Researcher: What is the target, and where does the binder sit?

Modeller: It is a DUF3291 domain-containing protein. The binder, a nanobody, covers a helical surface and neighbouring loops, mainly through CDR2 and CDR3. All structures and binding effects here are computed, not measured.

Researcher: The target sequence is: MTASAHADHLAQLNVATLRHPLDDPRMAPFVEMLDPVNAAADAAPGFVWRLVEEGTADATGLRPAGENVIVNLTVWETREALWDFTYRSGHLEVMRRRREWFERHVEAHLVLWWIPAGHLPTVGEALERLADLRAHGPSPRAFTFTSSYTAVEAAQHLQAGPPVRPGQATRSARPTSATDAAAV

The starting binder is: QWQLVESGGGLVQAGGSLRLSCTASGRTLSNYPVGWYRQTAGNEREWVAVITHFGRAYYADSVKGRFTISRDNAKNTVYLQMNSLKPEDTAVYYCARNGERGYTPLDMDYWGQGTPVTVSS

Predicted structure:
């Protein structure tokens, strides 16, 4: 198979609620890993783009989702590229230790969706996708690592109009899985 | 109601091999990431390997080149082939699956009871 969907890239947003302000000494191990992990993302096969606050090296100063909430917004060429990066050793170390630095969320805190190649998402668009996932469960418009869709499936959903969403009959709109705040 | 059941553990000499199996009853594994973890006394569970629902496998650095994870969706089973075993591989090995709402790739919601592996020198 050639290039995925011939013009679709995968966008990923995660949000993370800080247990402490970033300048607290207890957060220093997380802060020290930011540059190496972001550099690994920048060099990763299939990486396209990540949100960075103007004049800085990362997005941790932005607060579009709340005072104590940081965001990580990235774009990847393929699902495989994102999964390959997720399991890199530096990124795994941040994920393994995430509960030292971030609160558990009761609702969805990570969302995936397909975008046209060359499009860069805004934070506003990303937060709308997260809200869609929280309200309706996984669908071709907003999904998760486990309940995921290919670019082809997402394109077919747009052509056919909105289907009945998978998981709309969820027994709760408030998932209980632990927050993975470390996708920065 | 449903279970993940590990099997294939036991006692083996250093340098030997074992194949662990993880079989699910009542629910499918085929559309979910499934992982192997291990735990020694007094320590937190350590991630060992994961296979995604689209067939890509990832390994902890300590086992790369020696362990292979695979899946057989027709049998609703995931395997861990463990070669060139070392005494430090001695642990209780657990199979785990993401939940239906699996928002993160490392948060496993369902766990088996574990199968002990002892590697003697």
């Amino acid at each position: 198979m050639t290039a995925s969907a011939h013009a679709d890239h995968l966008a990923q947003l995660n949000v993370a609620t800080l247990r402490h302000p970033l300048d607290d000494p207890r957060m220093a191990p997380f802060v020290e890993m930011l540059d190496p992990v972001n550099a690994a993302a920048d060099a990763a096969p299939g990486f396209v783009w990540r949100l960075v606050e103007e004049g800085t090296a990362d997005a941790t100063g932005l607060r579009p989702a709340g005072e104590n909430v940081i965001v990580n917004l990235t774009v990847w060429e393929t699902r495989e590229a994102l999964w390959d990066f997720t399991y890199r050793s530096g990124h795994l170390e941040v994920m393994r230790r995430r509960r030292e630095w971030f609160e558990r969320h009761v609702e969805a805190h990570l969302v995936l969706w397909w975008i046209p190649a060359g499009h860069l998402p805004t934070v506003g668009e990303a937060l709308e996708r997260l809200a869609d996932l929280r309200a309706h469960g996984p669908s071709p418009r907003a999904f998760t690592f486990t309940s995921s869709y290919t670019a082809v499936e997402a394109a077919q959903h747009l052509q056919a109009g909105p289907p009945v969403r998978p998981g709309q009959a969820t027994r709760s709109a408030r998932p209980t899985s632990a927050t993975d705040a470390a996708a920065v | 109601q449903w279970q993940l059941v590990e099997s294939g553990g036991g006692l083996v000499q250093a340098g030997g091999s074992l194949r662990l199996s993880c079989t699910a009853s009542g629910r499918t594994l085929s559309n979910y990431p499934v992982g192997w973890y291990r735990q020694t006394a007094g320590n937190e569970r350590e991630w060992v390997a994961v296979i995604t629902h689209f067939g890509r496998a990832y390994y902890a650095d300590s086992v790369k080149g020696r362990f292979t994870i695979s899946r057989d969706n027709a049998k609703n089973t995931v395997y861990l082939q463990m070669n060139s075993l070392k005494p430090e591989d001695t642990a209780v090995y657990y199979c785990a699956r993401n939940g239906e709402r699996g928002y993160t790739p490392l948060d496993m919601d369902y766990w088996g009871q574990g199968t002990p592996v002892t590697v003697s020198s």

Numbering runs sequentially along each chain, without an antibody scheme. If we introduce Gly102Ser into the binder, should we expect improvement?

Modeller: Yes, improvement is expected, and this becomes the baseline, the design that later changes build on. This CDR3 residue keeps a backbone hydrogen bond to target Thr146 but loses one to Thr144. The pose shifts, shedding some packing on target Trp83 and Tyr87, so the contacts don't explain the gain.

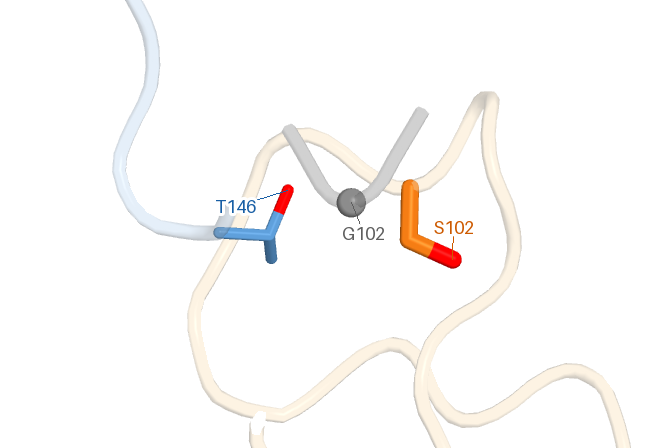
Gly102Ser beside target Thr146, with the old side chain gray, the new one orange and target residues blue. Each close-up shows one of several predicted models, with close polar atoms joined by dashes; a bond that most other predictions lack is treated as absent in the text.

Researcher: Should I prioritize Arg56His+Thr104Asp?

Modeller: No, predicted binding falls sharply. In CDR2, Arg56 forms a salt bridge with target Asp84, while CDR3's Thr104 rests against target His109. The variant has no reliable pose. Mostly neutral histidine may suit that acidic patch poorly, though either change could be responsible.

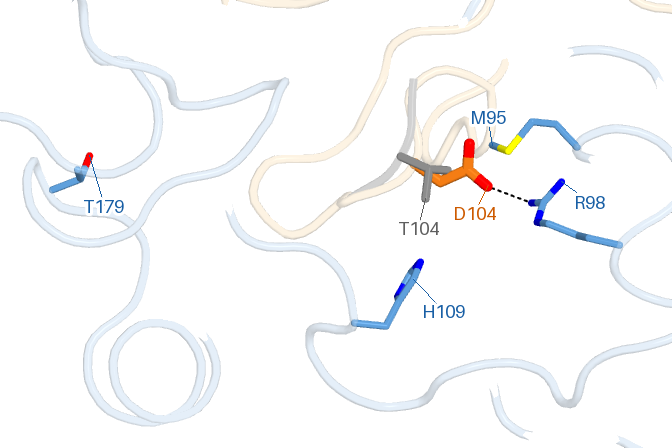
Thr104Asp near target Met95, Arg98 and His109.

Researcher: What's the likely effect of Phe54Thr+Arg56Lys?

Modeller: A large predicted loss, with no dependable placement. CDR2's Phe54 lies against target Arg79 and Trp83. Lysine preserves the charge at 56, so I suspect the missing aromatic ring.

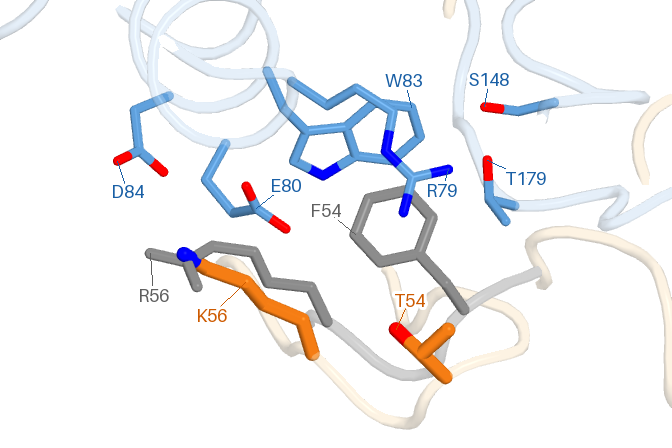
Phe54Thr+Arg56Lys near target Arg79, Glu80, Trp83 and Asp84.

Researcher: Would His53Ser+Arg56Thr improve the binder?

Modeller: No, expect a decline. CDR2's His53 hydrogen-bonds to target Ser148, whereas serine bonds to the Thr146 backbone. Threonine at 56 loses target Glu80 and Asp84. The shifted pose pairs binder Glu44 with target Arg96, apparently too little compensation.

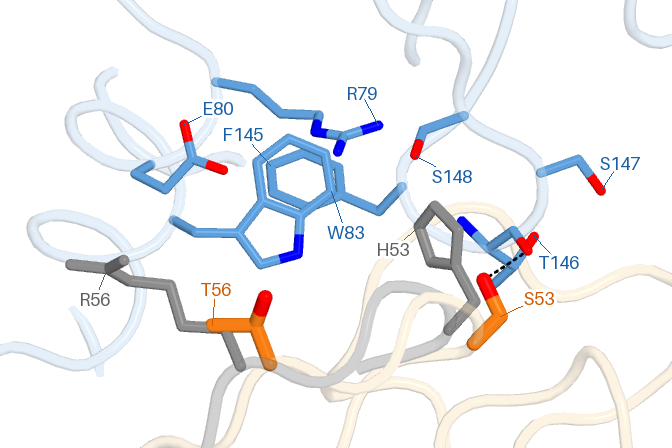
His53Ser+Arg56Thr near target Glu80, Thr146 and Ser148.

Researcher: Is Val50Trp+Tyr58Lys worth prioritizing?

Modeller: No, computed binding drops steeply, and the pose is uncertain. In CDR2, Val50 touches target Tyr87, while Tyr58 lies against target Trp83 and Tyr87 and hydrogen-bonds to Asp84. Tryptophan may crowd this patch, and lysine cannot supply a flat ring.

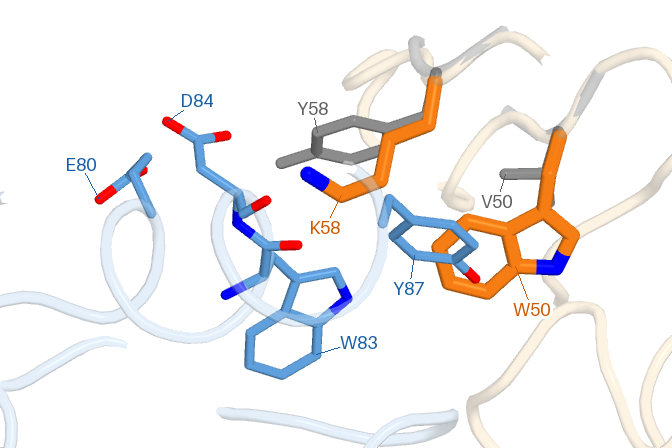
Val50Trp+Tyr58Lys laid onto the earlier pose, near target Trp83, Asp84 and Tyr87.

Researcher: What is His53Gly+Tyr103Trp likely to do?

Modeller: A loss in binding is predicted. The pose shifts, and glycine gives up histidine's contacts with target Thr146 and Ser148. In CDR3, tryptophan keeps target Ala108 and trades His109 for Thr144. The lost hydrogen bonds are a plausible cause, but this step doesn't isolate them.

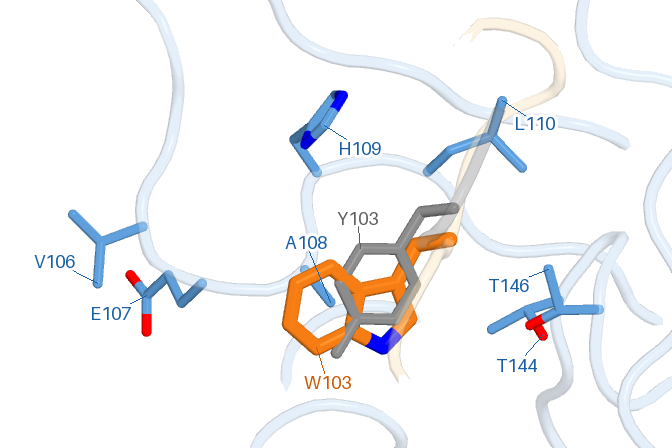
Tyr103Trp near target Ala108, His109 and Thr144.

Researcher: Should we expect improvement from Thr52Val+Thr104Glu?

Modeller: Yes, a gain is expected, and both join the baseline. CDR2's Thr52 only grazes target Trp83, whereas the similarly sized, nonpolar valine sits against both Trp83 and Tyr87. Glutamate reaches further than Thr104, adding contact with target Met95, a salt bridge to Arg98 and a hydrogen bond to His109. Binder His53 also gains target Trp83, and binder Glu44 pairs with target Arg96. Either change, or both, could help.

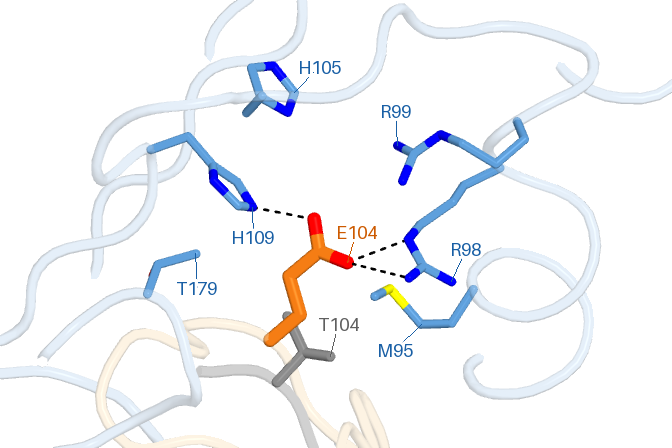
Thr104Glu among target Met95, Arg98 and His109.

Researcher: Should Glu100Ile+Glu104Ser be a priority?

Modeller: No, predicted binding falls. CDR3's Glu100 has no stable partner, and isoleucine only brushes target Thr146. Short, neutral serine loses the bonds to target Arg98 and His109, which may explain the decline, even though binder Asp107 picks up Arg98 as the pose moves.

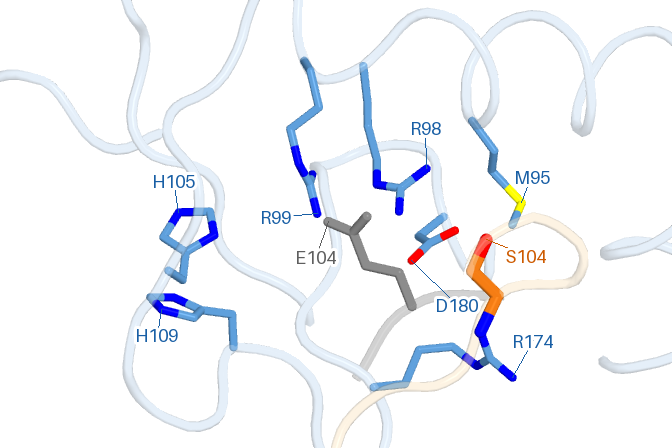
Glu104Ser near target Met95, Arg98 and His109.

Researcher: What effect is likely from His53Gly+Phe54Ile?

Modeller: A large computed loss, without a trustworthy pose. Both original rings touch target Trp83, with histidine also bonding to Ser148 and phenylalanine meeting Arg79. Removing both probably strips CDR2 of much of its support.

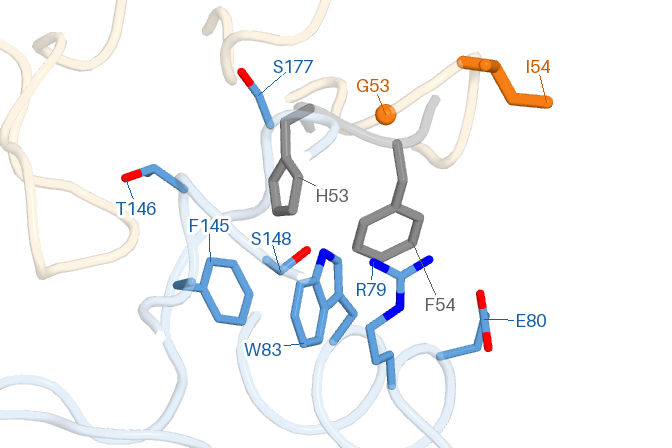
His53Gly+Phe54Ile near target Arg79, Trp83 and Ser148.

Researcher: If we introduce Glu100Ser+Glu104Phe, does the binder improve?

Modeller: No, expect a steep decline, with the placement unresolved. Binder Glu100 has no lasting contact to lose, so the likelier cause is a bulky, uncharged ring replacing the partner of target Arg98.

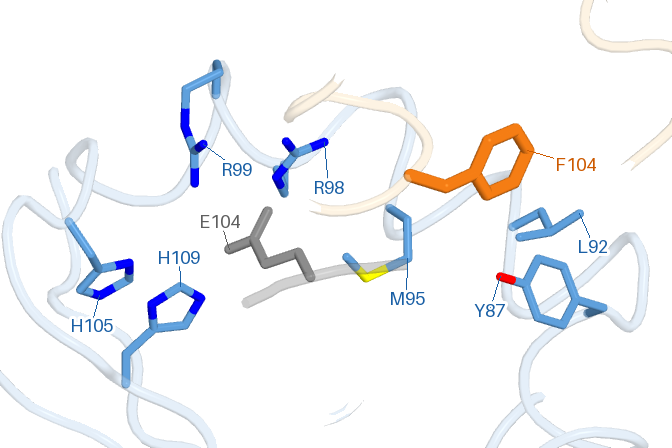
Glu104Phe laid onto the earlier pose, near target Met95, Arg98 and His109.

Researcher: Should I prioritize Tyr103Phe?

Modeller: There is no particular reason to: predicted binding is about the same, so the baseline keeps tyrosine. Either ring lies against target Ala108 and Thr144, suggesting the hydroxyl adds little. Binder Glu44 loses its salt bridge to target Arg96 at no evident cost.

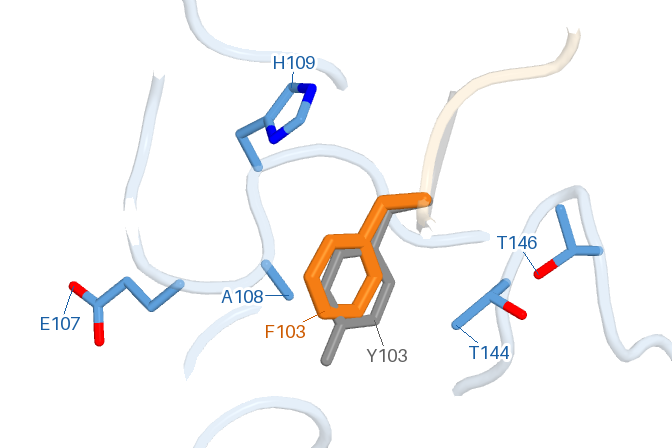
Tyr103Phe beside target Ala108 and Thr144.

Researcher: What's the likely result of Val50Leu+Val52Ile?

Modeller: A large loss is predicted, and no pose is convincing. Both valines touch target Tyr87, and binder Val52 also meets target Trp83. Each replacement stays hydrophobic but adds a carbon, which suggests little spare room at one or both positions.

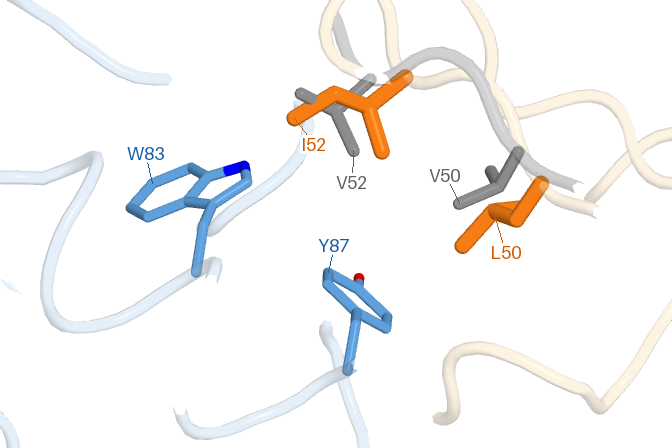
Val50Leu+Val52Ile beside target Trp83 and Tyr87.

Researcher: Would you expect Phe54Val+Tyr110Leu to help?

Modeller: No, expect a large decline, with no reliable placement. CDR3's Tyr110 has no persistent target contact, so losing the ring against target Arg79 and Trp83 is the simpler explanation. An effect on CDR3's shape remains possible.

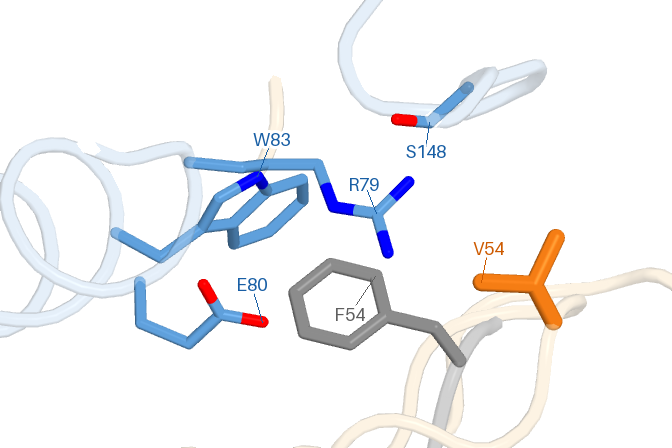
Phe54Val near target Arg79 and Trp83.

Researcher: Does Arg56Lys+Glu104Thr deserve priority?

Modeller: Not particularly: modelled binding hardly moves, and the baseline stays. Lysine keeps the salt bridge to target Asp84 and adds one to Glu80. Threonine only skims glutamate's former partners, but binder Asp107 takes over target Arg98. These gains may offset the losses.

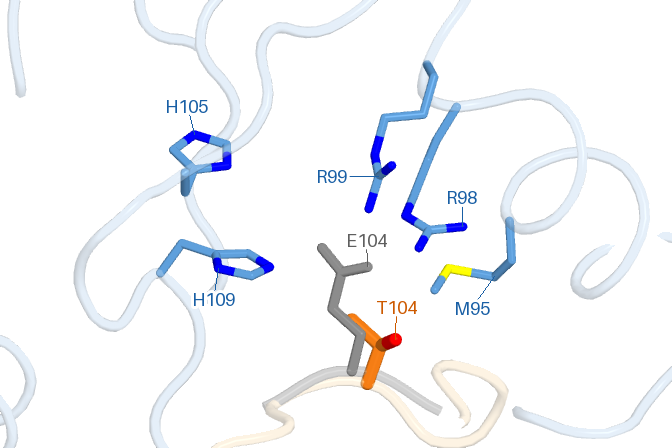
Glu104Thr near target Met95, Arg98 and His109.

Researcher: What's the likely effect of Arg27Gln+Pro33Met?

Modeller: A gain in binding is predicted, and both CDR1 changes enter the baseline. Neither residue at 27 engages the target steadily, and methionine touches target Thr146 just as proline does. The pose shifts, but these contacts leave the gain unexplained.

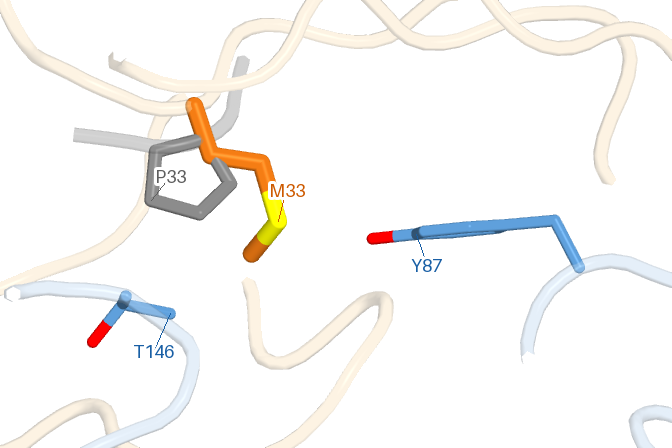
Pro33Met near target Tyr87 and Thr146.

Researcher: Should Arg56Ile+Tyr58Gln improve the binder?

Modeller: No, expect a large decline. Isoleucine touches target Glu80 and Trp83 but cannot form the Asp84 salt bridge. Glutamine keeps most of tyrosine's partners, without its broad ring. As the pose shifts, binder Val52 loses target Tyr87, and binder His53 loses target Trp83 and a hydrogen bond to Ser148, suggesting a wider loosening of CDR2.

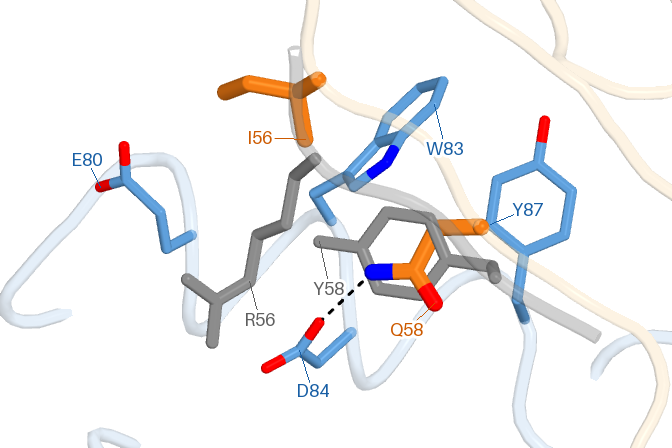
Arg56Ile+Tyr58Gln near target Glu80, Trp83, Asp84 and Tyr87.

Researcher: Should I prioritize Tyr58Asn+Arg101Pro?

Modeller: No, predicted binding falls sharply, leaving the pose uncertain. Asparagine is probably too small to cover target Trp83 and Tyr87 as tyrosine does. Binder Arg101 hydrogen-bonds to the backbone of target Val106, and proline could both remove that bond and distort CDR3.

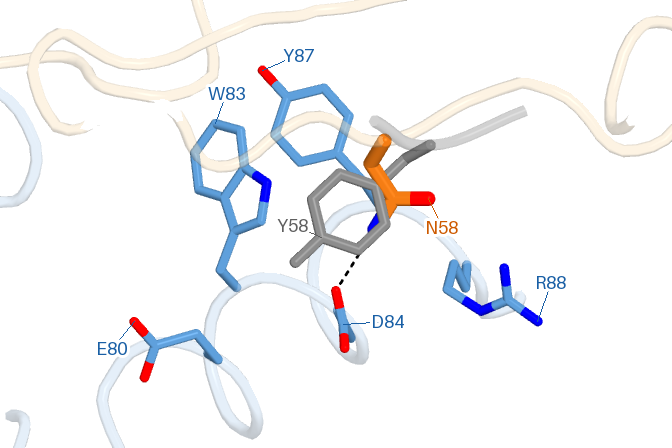
Tyr58Asn near target Trp83, Asp84 and Tyr87.

Researcher: Which design comes out best overall?

Modeller: The one carrying Arg27Gln+Pro33Met+Thr52Val+Gly102Ser+Thr104Glu. It is predicted to be far better than the start, with a confidently modelled interface.

Its sequence is: QWQLVESGGGLVQAGGSLRLSCTASGQTLSNYMVGWYRQTAGNEREWVAVIVHFGRAYYADSVKGRFTISRDNAKNTVYLQMNSLKPEDTAVYYCARNGERSYEPLDMDYWGQGTPVTVSS

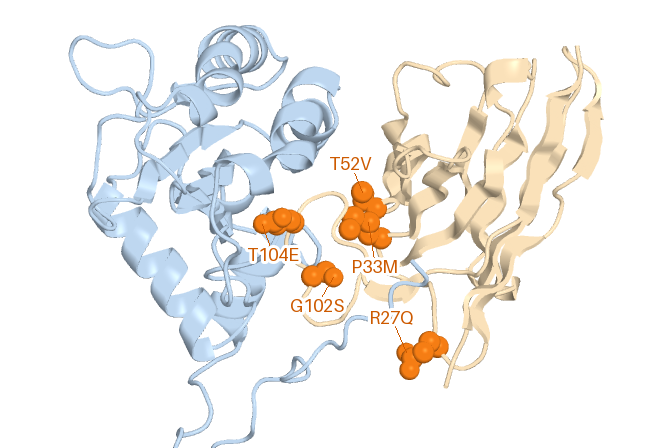
The final complex, with the target pale blue, the binder pale orange and side chains that differ from the start as orange spheres.

Researcher: So what does this target want from a binder?

Modeller: The predictions favor a close hydrophobic fit around target Trp83 and Tyr87, with compact valines at binder positions 50 and 52 and aromatic rings at 54 and 58. Binder Trp47, Pro105 and Leu106 also meet target Tyr87, though no step varies them.

Around that core, they favor binder His53 for hydrogen bonds to target Ser148, and a positive side chain at 56 facing target Glu80 and Asp84. In CDR3, they favor serine at 102, tyrosine or phenylalanine at 103, and an acidic partner for target Arg98, supplied here by Glu104. In CDR1, Gln27 and Met33 are favored as a pair.

Most changes come in pairs, so single-position lessons are inferences. With that caution, the predictions argue against enlarging both valines, removing the rings at 53, 54 or 58, losing the charge at 56, or placing a bulky aromatic at 104.